# Designing a nanobody against a four-helix bundle

The target is a four-helix bundle protein from Ignavibacteria: MKVFEKQVGYGNPILTKSFEFAVDITKYYLDSVKKDFLLKDLLRQLLRSGTSIGANVSESQEAVSKKDFINKLSIALKEAKETEYWLKILNKTGVVSESDFIKLSDECSQIIRLLISILKKLKESNEL

The binder is a nanobody (VHH), which starts as: EVQLVESGGGLVQAGGSLRLSCVASGITISNDILAWYRQPPGNERDWVATIIDDETYYADSVKGRFTVSRDNAKNTLYLQMNSLEPEDTATYYCWDLQHFIWGQGTLVTVSS

The predicted pose of the binder on its target:
């Protein structure tokens, strides 16, 4: 029995932002992999981590407890920080254009800040 | 004993405005993540707006028309709805993320 059935439809800003970011990362990957096959493996790492943010946020909508919800969002934060790391490497090596880097990095940074804020408030709750 | 109670719903013509209230009792909501959701007739509950501290977030369908706010002294969450459209017809619910509680809902009907 799911205690969190009323949590379904947790349409919140993190769900929206992480989905939009996943779409943007996927578009960037598809455009870039054709232009620079030698960097395919790095681009795959970016794609995996960048889309995993939204996948974990989406999965949190079906969490069976508050602890499970916090855990799913914590995984999403880890993936967002990994994505930030890959974006920095791709920028420093000249693979991602300055304009693409600024756009994707800003989206990723907004997601990181939002996840940190949500997780901080949830962990401060006495409900755990 | 802990509850959220919405009010302010009703029938309004398209283009009109309504202000919904969600009063909390048995808990203090001043530091909570609070949200409005709505359930259109025959549909699933959809996210409308969220307030975290002094930052607000909106679904695209209501951005620019709806404003969420909080009055900590009154322990109340508000939703100001302007330029209402028939598609805004729904039961509106408030939600407290930290306490995992929903209000009972208030019906908003927007006629053309």
């Amino acid at each position: 029995m799911k205690v969190f059935e009323k949590q379904v439809g947790y349409g919140n800003p993190i769900l929206t932002k992480s989905f939009e970011f996943a779409v943007d990362i996927t578009k960037y990957y598809l455009d870039s992999v054709k232009k620079d096959f030698l960097l395919k493996d790095l681009l795959r790492q970016l794609l995996r981590s960048g889309t995993s943010i939204g996948a974990n946020v989406s999965e949190s909508q079906e969490a069976v407890s508050k602890k499970d919800f916090i855990n799913k969002l914590s995984i999403a934060l880890k993936e967002a920080k990994e994505t930030e790391y890959w974006l920095k490497i791709l920028n420093k090596t000249g693979v991602v254009s300055e304009s693409d880097f600024i756009k994707l990095s800003d989206e990723c940074s907004q997601i990181i800040r939002l996840l940190i804020s949500i997780l901080k408030k949830l962990k401060e709750s006495n409900e755990l | 004993e802990v509850q959220l109670v919405e009010s302010g719903g009703g029938l309004v013509q398209a283009g009109g405005s309504l202000r919904l209230s969600c009063v909390a009792s048995g808990i203090t909501i001043s530091n909570d993540i609070l949200a409005w959701y709505r359930q259109p007739p025959g549909n699933e509950r959809d996210w409308v707006a969220t307030i975290i501290d002094d930052e607000t977030y909106y679904a695209d369908s209501v951005k620019g028309r709806f404003t969420v706010s909080r009055d900590n002294a009154k322990n109340t969450l508000y939703l100001q709805m302007n330029s209402l459209e028939p598609e805004d017809t729904a039961t509106y619910y408030c939600w407290d993320l930290q306490h995992f509680i929903w209000g009972q809902g208030t019906l908003v009907t927007v006629s053309s």

Positions are counted sequentially along each chain, without antibody numbering. The site spans the target's N-terminal stretch from E5 to P13, the region from A63 to F69, and a helical face from L114 to S125. At the start, the binder's framework lies against the N-terminal stretch, CDR1 and CDR2 meet the helical face, and CDR3 reaches toward K66 and F69.

All structures here are computed, as is every verdict on whether a change helps, harms or preserves binding; none is measured. Each variant is made from the template, the best design so far, and compared with it. Changes always refer to binder positions.

## CDR3 and the surface around target F69

Do L to F at position 97 and F to W at position 100 make the binder–target association less stable?

No, it is predicted to become more stable. In CDR3, L97 touches target Y10, F69 and L122, whereas F97 keeps only F69. W100 gives up the old contact with target F4, retains K66 and adds S65 and F69. The pose shifts, and both new rings meet the same target aromatic. That plausibly helps, although neither change can be credited alone. This variant becomes the template.

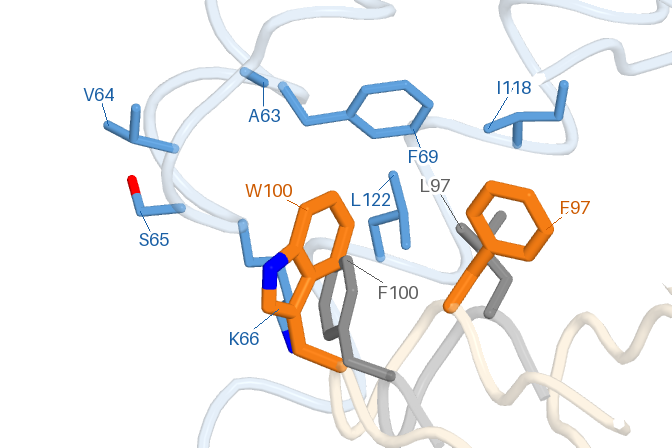
L to F at 97 and F to W at 100 near target K66 and F69, with old side chains gray, new ones orange and target residues blue. In every panel, a dashed line is a polar contact in that particular model; the text goes by what most predictions agree on, which may be fewer bonds.

## CDR1, CDR2 and the helical face

Is the variant with T to S at position 50, I to V at position 52 and F to H at position 97 a stronger binder than the template?

No, it is predicted to be much weaker. In the template, CDR2 residues T50 and I52 rest on target P13 and on I118 and K121, respectively, while F97 meets target F69. The variant has no reliable pose. Trimming both CDR2 side chains and making the ring polar probably leaves too little nonpolar surface.

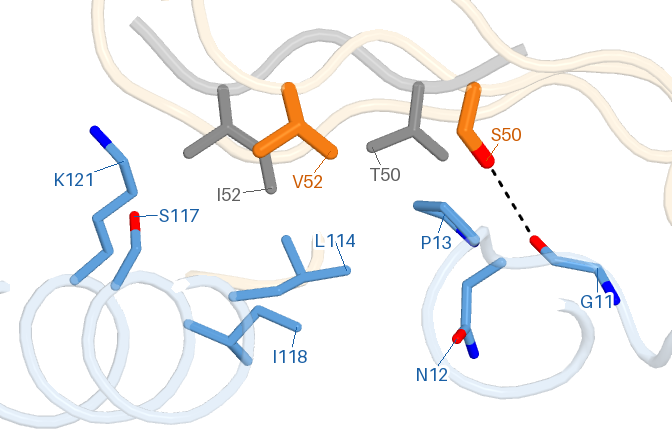
I to V at 52 and T to S at 50, with target P13, I118 and K121.

What consequence do T to V at position 28, I to F at position 33 and I to L at position 52 have for binding?

Predicted binding becomes much stronger. In CDR1, F33 keeps target I118 and trades K121 for L122, setting its ring against two hydrophobic side chains. L52 retains target I118 and K121 and adds S117. Position 28 has no steady contact before or after.

Binder N31 loses one hydrogen bond to target K121, but framework Y37 and W47 gain hydrogen bonds to the backbone of target G9 and Y10. A closer fit on the helix may seat the framework better too. All three changes enter the template.

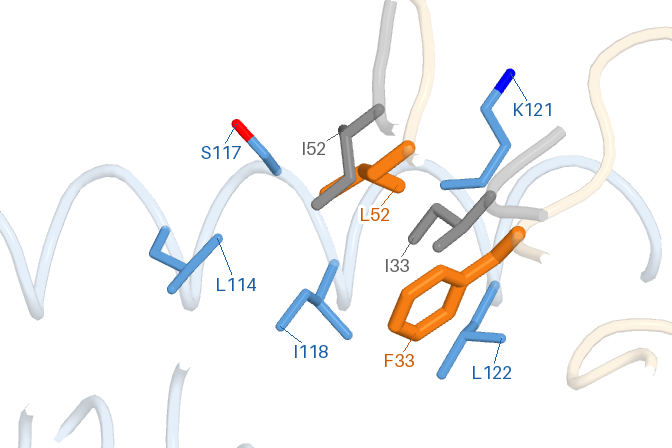
I to L at 52 and I to F at 33, with target S117, I118, K121 and L122.

After N to Y at position 31, L to F at position 52 and F to T at position 97, how well does the binder bind?

Probably far less well, as modelled. No dependable pose emerges. In the template, the backbone of N31 bonds to target K121, L52 lies on the helix, and F97 now touches target V8 as well as F69. The new rings may crowd the helix, while threonine is probably too small to replace F97.

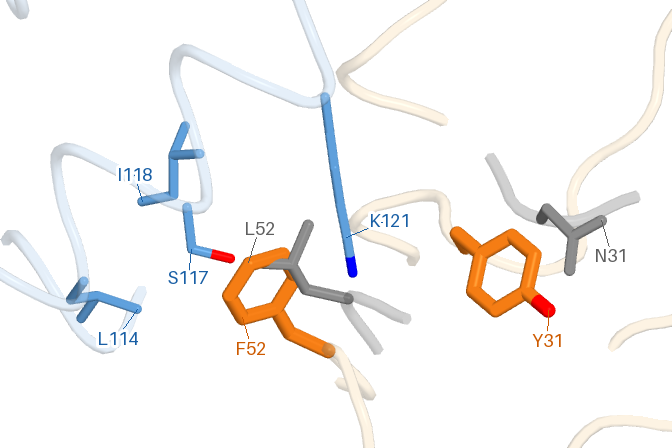
L to F at 52 and N to Y at 31, with target S117, I118 and K121.

Do L to I at position 52 and I to N at position 101 bring about stronger binding?

No, computed binding weakens sharply. I52 only grazes target I118, where leucine also covers S117 and K121. CDR3 position 101 makes no steady contact in either form. The pose moves, and binder Y37, W47 and W100 lose hydrogen bonds to the target backbone. Isoleucine branches nearer the backbone than leucine and may fit less well, though an indirect effect of N101 remains possible.

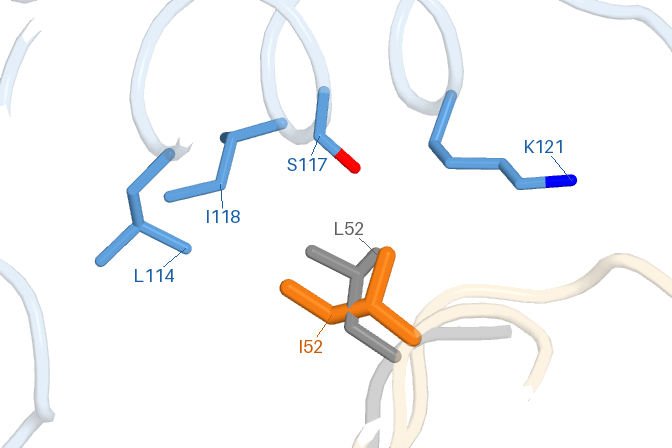
L to I at 52, with target S117, I118 and K121.

Do N to S at position 31, L to R at position 52 and D to T at position 53 make the association less stable?

Yes, much less stable in the prediction, which finds no convincing pose. All three original residues contact target K121, D53 through a salt bridge. Threonine removes that negative charge and arginine brings a positive one beside the lysine, so attraction may turn into repulsion.

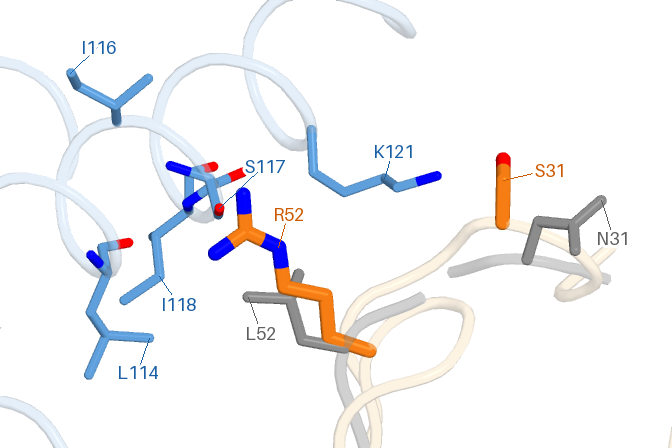
L to R at 52 and N to S at 31, laid onto the template's pose near target I118 and K121.

## Across CDR2 and CDR3

Is the variant with D to Q at position 53 and W to Q at position 100 a stronger binder?

No, it is expected to be far weaker, and its placement is uncertain. Neutral glutamine cannot reproduce the salt bridge to target K121. Nor is it likely to replace W100, which in the template bonds to the backbone of target K6 and covers V8, A63 to K66, and F69.

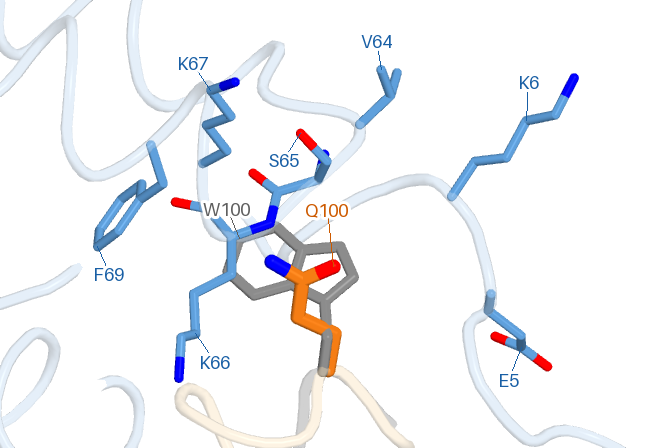
W to Q at 100, laid onto the template's pose near target K6, K66 and F69.

What consequence do L to I at position 52 and Y to F at position 57 have for binding?

Modelled binding becomes much weaker. I52 holds target I118 and K121 but loses S117. In CDR2, Y57 touches target P13 and L114, whereas F57, lacking the hydroxyl, keeps only P13. The pose shifts, separating binder Y37 from target G9 and binder W95 from target V8. Small CDR2 differences thus seem to affect distant contacts.

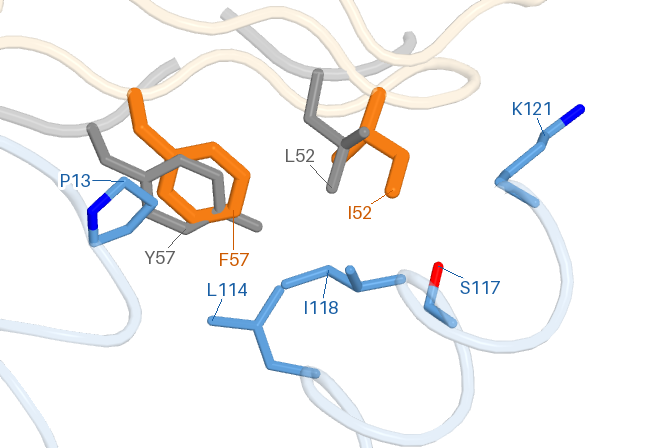
L to I at 52 and Y to F at 57, with target P13, L114 and I118.

After L to F at position 52 and Y to F at position 57, how well does the binder bind?

Probably far less well, by prediction. F52 keeps leucine's partners and adds target L114, which F57 again loses. Yet the binder shifts, F33 leaves target L122, and Y37 leaves target G9. A broader local contact evidently need not improve the whole interface. Since this variant and the previous one share F57, position 52 cannot be blamed alone.

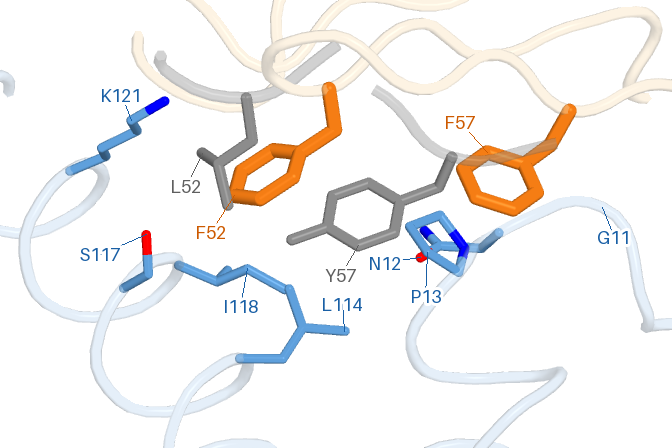
L to F at 52 and Y to F at 57, with target P13, L114 and I118.

Do Y to P at position 57 and F to R at position 97 bring about stronger binding?

No, predicted binding falls steeply, with no settled pose. Proline removes the ring spanning target P13 and L114 and may distort the binder's backbone. Arginine brings a charge to the nonpolar patch of target V8 and F69, where burying it would probably be costly.

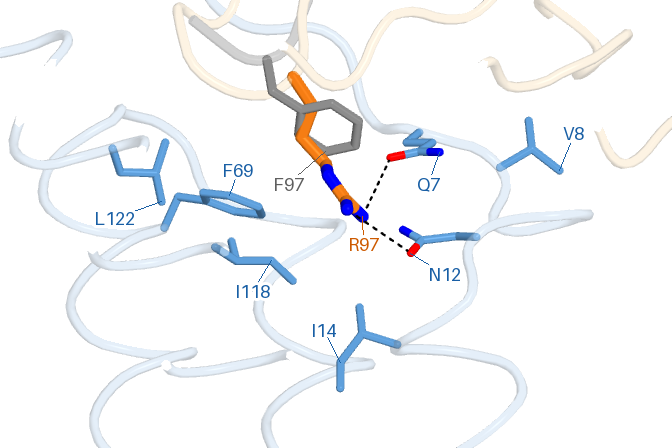
F to R at 97, with target V8, F69 and L122.

## CDR3 and its neighbors

Do N to L at position 31, W to G at position 95 and F to H at position 97 make the association less stable?

Yes, the computed association is far less stable and has no trustworthy pose. W95 and F97 both cover target V8 in the template, so glycine and histidine probably strip away much of that hydrophobic cover. N31 bonds to target K121 through its backbone, which leucine could in principle also do.

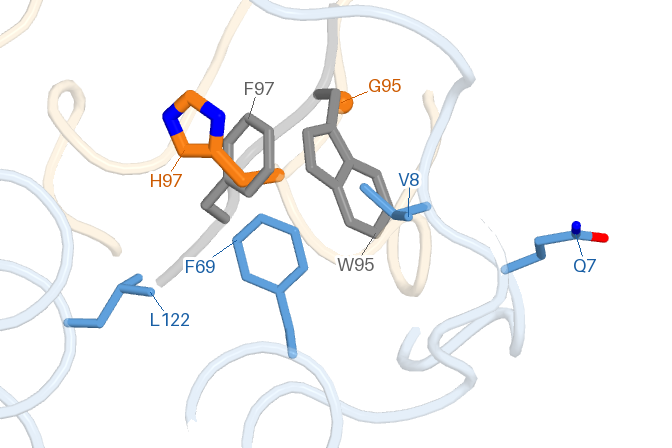
F to H at 97 and W to G at 95, laid onto the template's pose near target V8 and F69.

Is the variant with F to L at position 97 and W to L at position 100 a stronger binder?

No, it is predicted to be much weaker. L97 leaves target V8 and F69 for L122. L100 keeps only target K66, without tryptophan's hydrogen bond to K6. The pose shifts, and binder Y37 loses its bonds to target G9 and G11. Both replacements are hydrophobic, which suggests that size and ring shape also matter.

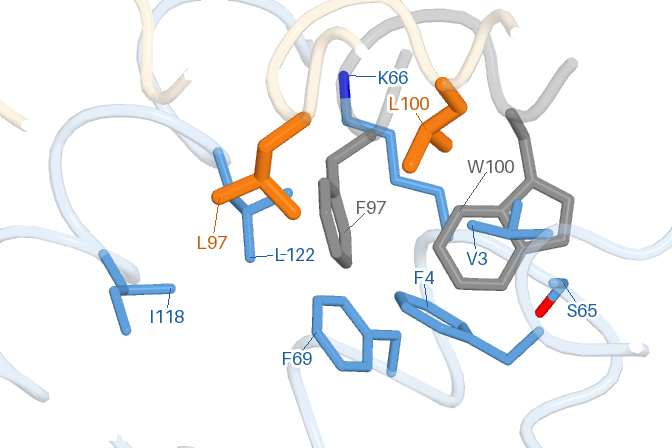
W to L at 100 and F to L at 97, with target K66, F69 and L122.

What consequence do L to F at position 52 and W to G at position 100 have for binding?

Expected binding becomes far weaker, and the binder cannot be placed reliably. Glycine removes the large ring lying against target V8 and the region from A63 to F69. Phenylalanine may also fit the target helix less well than L52, so either change could contribute.

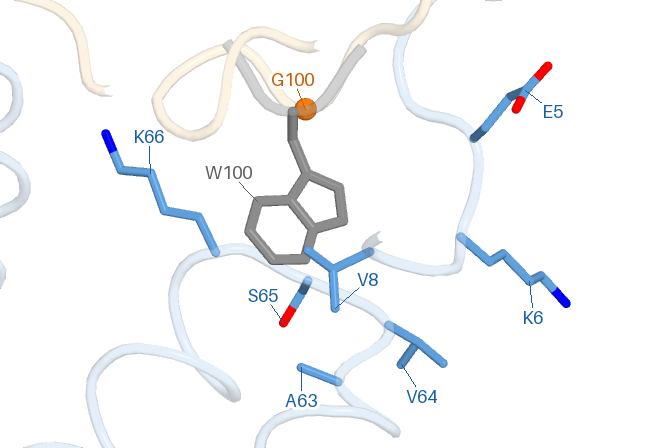
W to G at 100, laid onto the template's pose near target V8 and A63 to K66.

After T to D at position 50, D to M at position 53 and F to Y at position 97, how well does the binder bind?

Probably much less well, according to the prediction. D50 leaves target P13 and just brushes N12. M53 forfeits the salt bridge to target K121 and scarcely reaches S117. Y97 keeps target F69 but exchanges V8 for L122, and the pose shifts. An acid seems to be of little use away from the lysine.

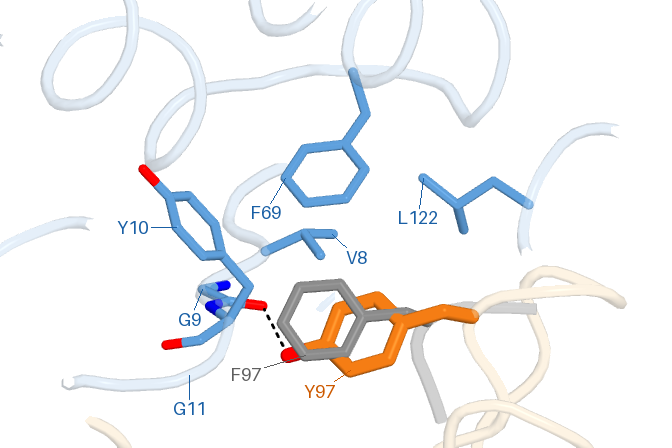
F to Y at 97, with target V8, F69 and L122.

Do F to M at position 33, F to W at position 97 and I to P at position 101 bring about stronger binding?

No, modelled binding weakens greatly, and no clear pose results. Flexible methionine replaces the ring on target I118 and L122, and tryptophan may be too bulky beside target V8 and F69. I101 has no steady target contact, but proline could reshape CDR3 next to W100.

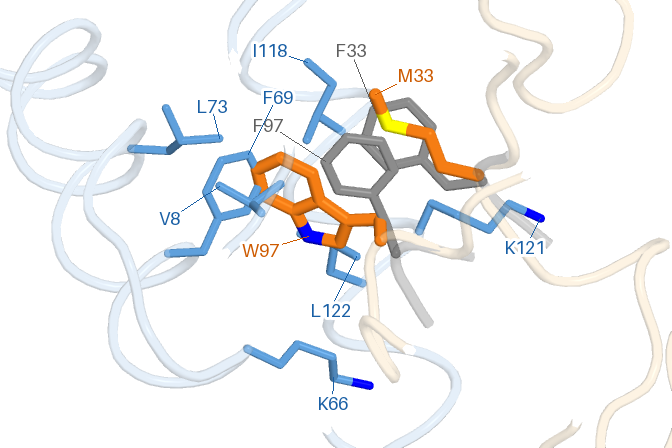
F to W at 97 and F to M at 33, laid onto the template's pose near target F69, I118 and L122.

## Position 97 together with CDR2

Do N to P at position 31, Y to T at position 57 and F to Y at position 97 make the association less stable?

Yes, far less stable as computed. P31 loses the backbone hydrogen bond to target K121. T57 keeps target P13 without L114, and Y97 keeps target F69 without V8. The pose shifts, and binder Y37 and W47 lose bonds to target G11 and Y10. The tyrosine hydroxyl may be awkward beside this nonpolar patch.

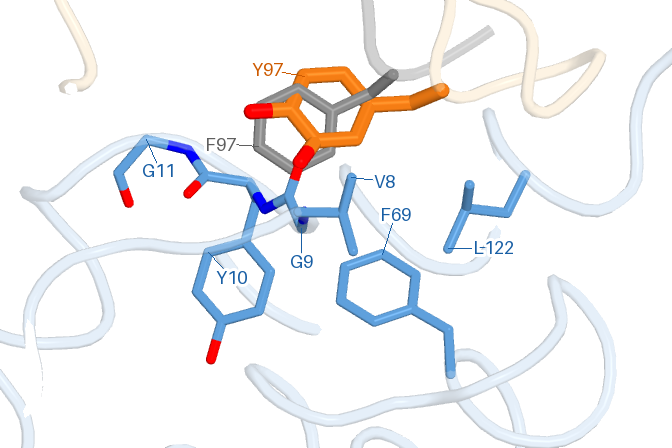
F to Y at 97, with target V8, Y10 and F69.

Is the variant with L to Y at position 52, F to G at position 97 and H to F at position 99 a stronger binder?

No, it is predicted to be far weaker, with its pose unresolved. Tyrosine may crowd target S117, I118 and K121, where leucine fits, and glycine leaves no side chain for target V8 and F69. H99 in CDR3 has no steady target contact, so the contacts do not reveal its role.

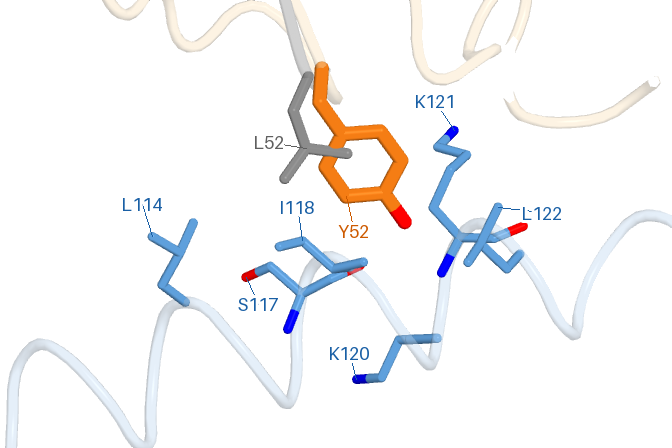
L to Y at 52, laid onto the template's pose near target S117, I118 and K121.

What consequence do T to M at position 50, L to I at position 52 and F to Y at position 97 have for binding?

Predicted binding becomes weaker. M50 preserves the contact with target P13, but I52 retains only target K121, and Y97 again keeps target F69 without V8. Binder Y37 also loses its bonds to target G9 and G11. These near matches seem to loosen the fit even without a notable shift in pose.

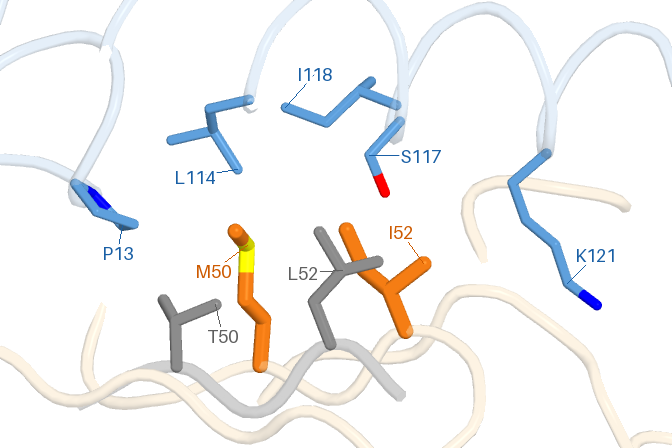
L to I at 52 and T to M at 50, with target P13, I118 and K121.

After D to E at position 53, Y to G at position 57 and F to D at position 97, how well does the binder bind?

Probably far less well, as the prediction offers no credible pose. Glutamate retains the charge that pairs with target K121. However, glycine removes the cover over target P13 and L114, and aspartate puts a charge by target V8 and F69. Those changes could mask any tolerance for E53.

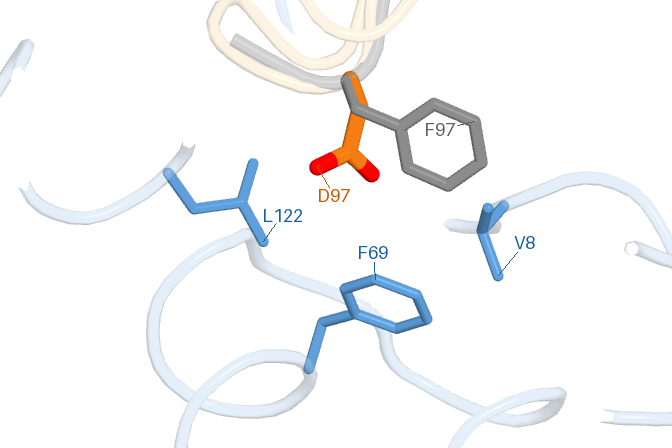
F to D at 97, laid onto the template's pose near target V8 and F69.

## What this target wants

The best design carries V28, F33, L52, F97 and W100. It has a confidently modelled interface and is predicted to bind far better than the starting nanobody.

Its sequence is: EVQLVESGGGLVQAGGSLRLSCVASGIVISNDFLAWYRQPPGNERDWVATILDDETYYADSVKGRFTVSRDNAKNTLYLQMNSLEPEDTATYYCWDFQHWIWGQGTLVTVSS

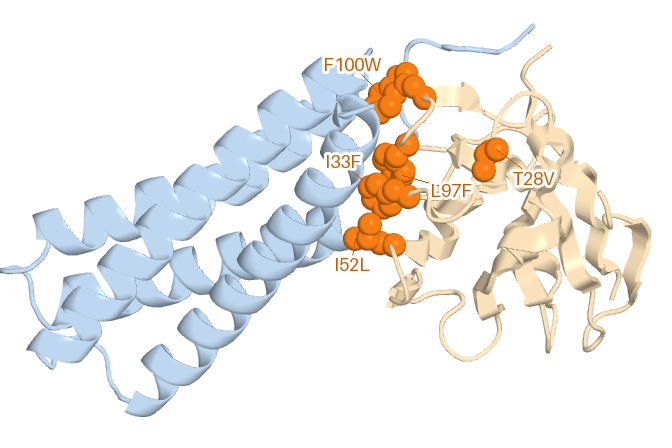
The final complex, with the target pale blue, the binder pale orange and side chains that differ from the start as orange spheres.

The predictions favor two aromatic rings in CDR3: F97 against target V8 and F69, and W100 spread over the region from A63 to F69 while bonding to the K6 backbone. Binder W95 adds cover on target V8.

On the helical face, they favor F33 against target I118 and L122, leucine at 52, and an acid at 53 beside target K121. Binder T50 and Y57 cover target P13, with Y57 extending to L114. Framework Y37 and W47 bond to the target backbone from G9 to G11, and weaker variants often lose these bonds. V28 has no demonstrated role.

The predictions discourage small or charged residues at 97, shrinking W100 or Y57, removing the charge at 53, and isoleucine, aromatic rings or arginine at 52. Because every variant combines changes, these preferences are inferences from recurring patterns.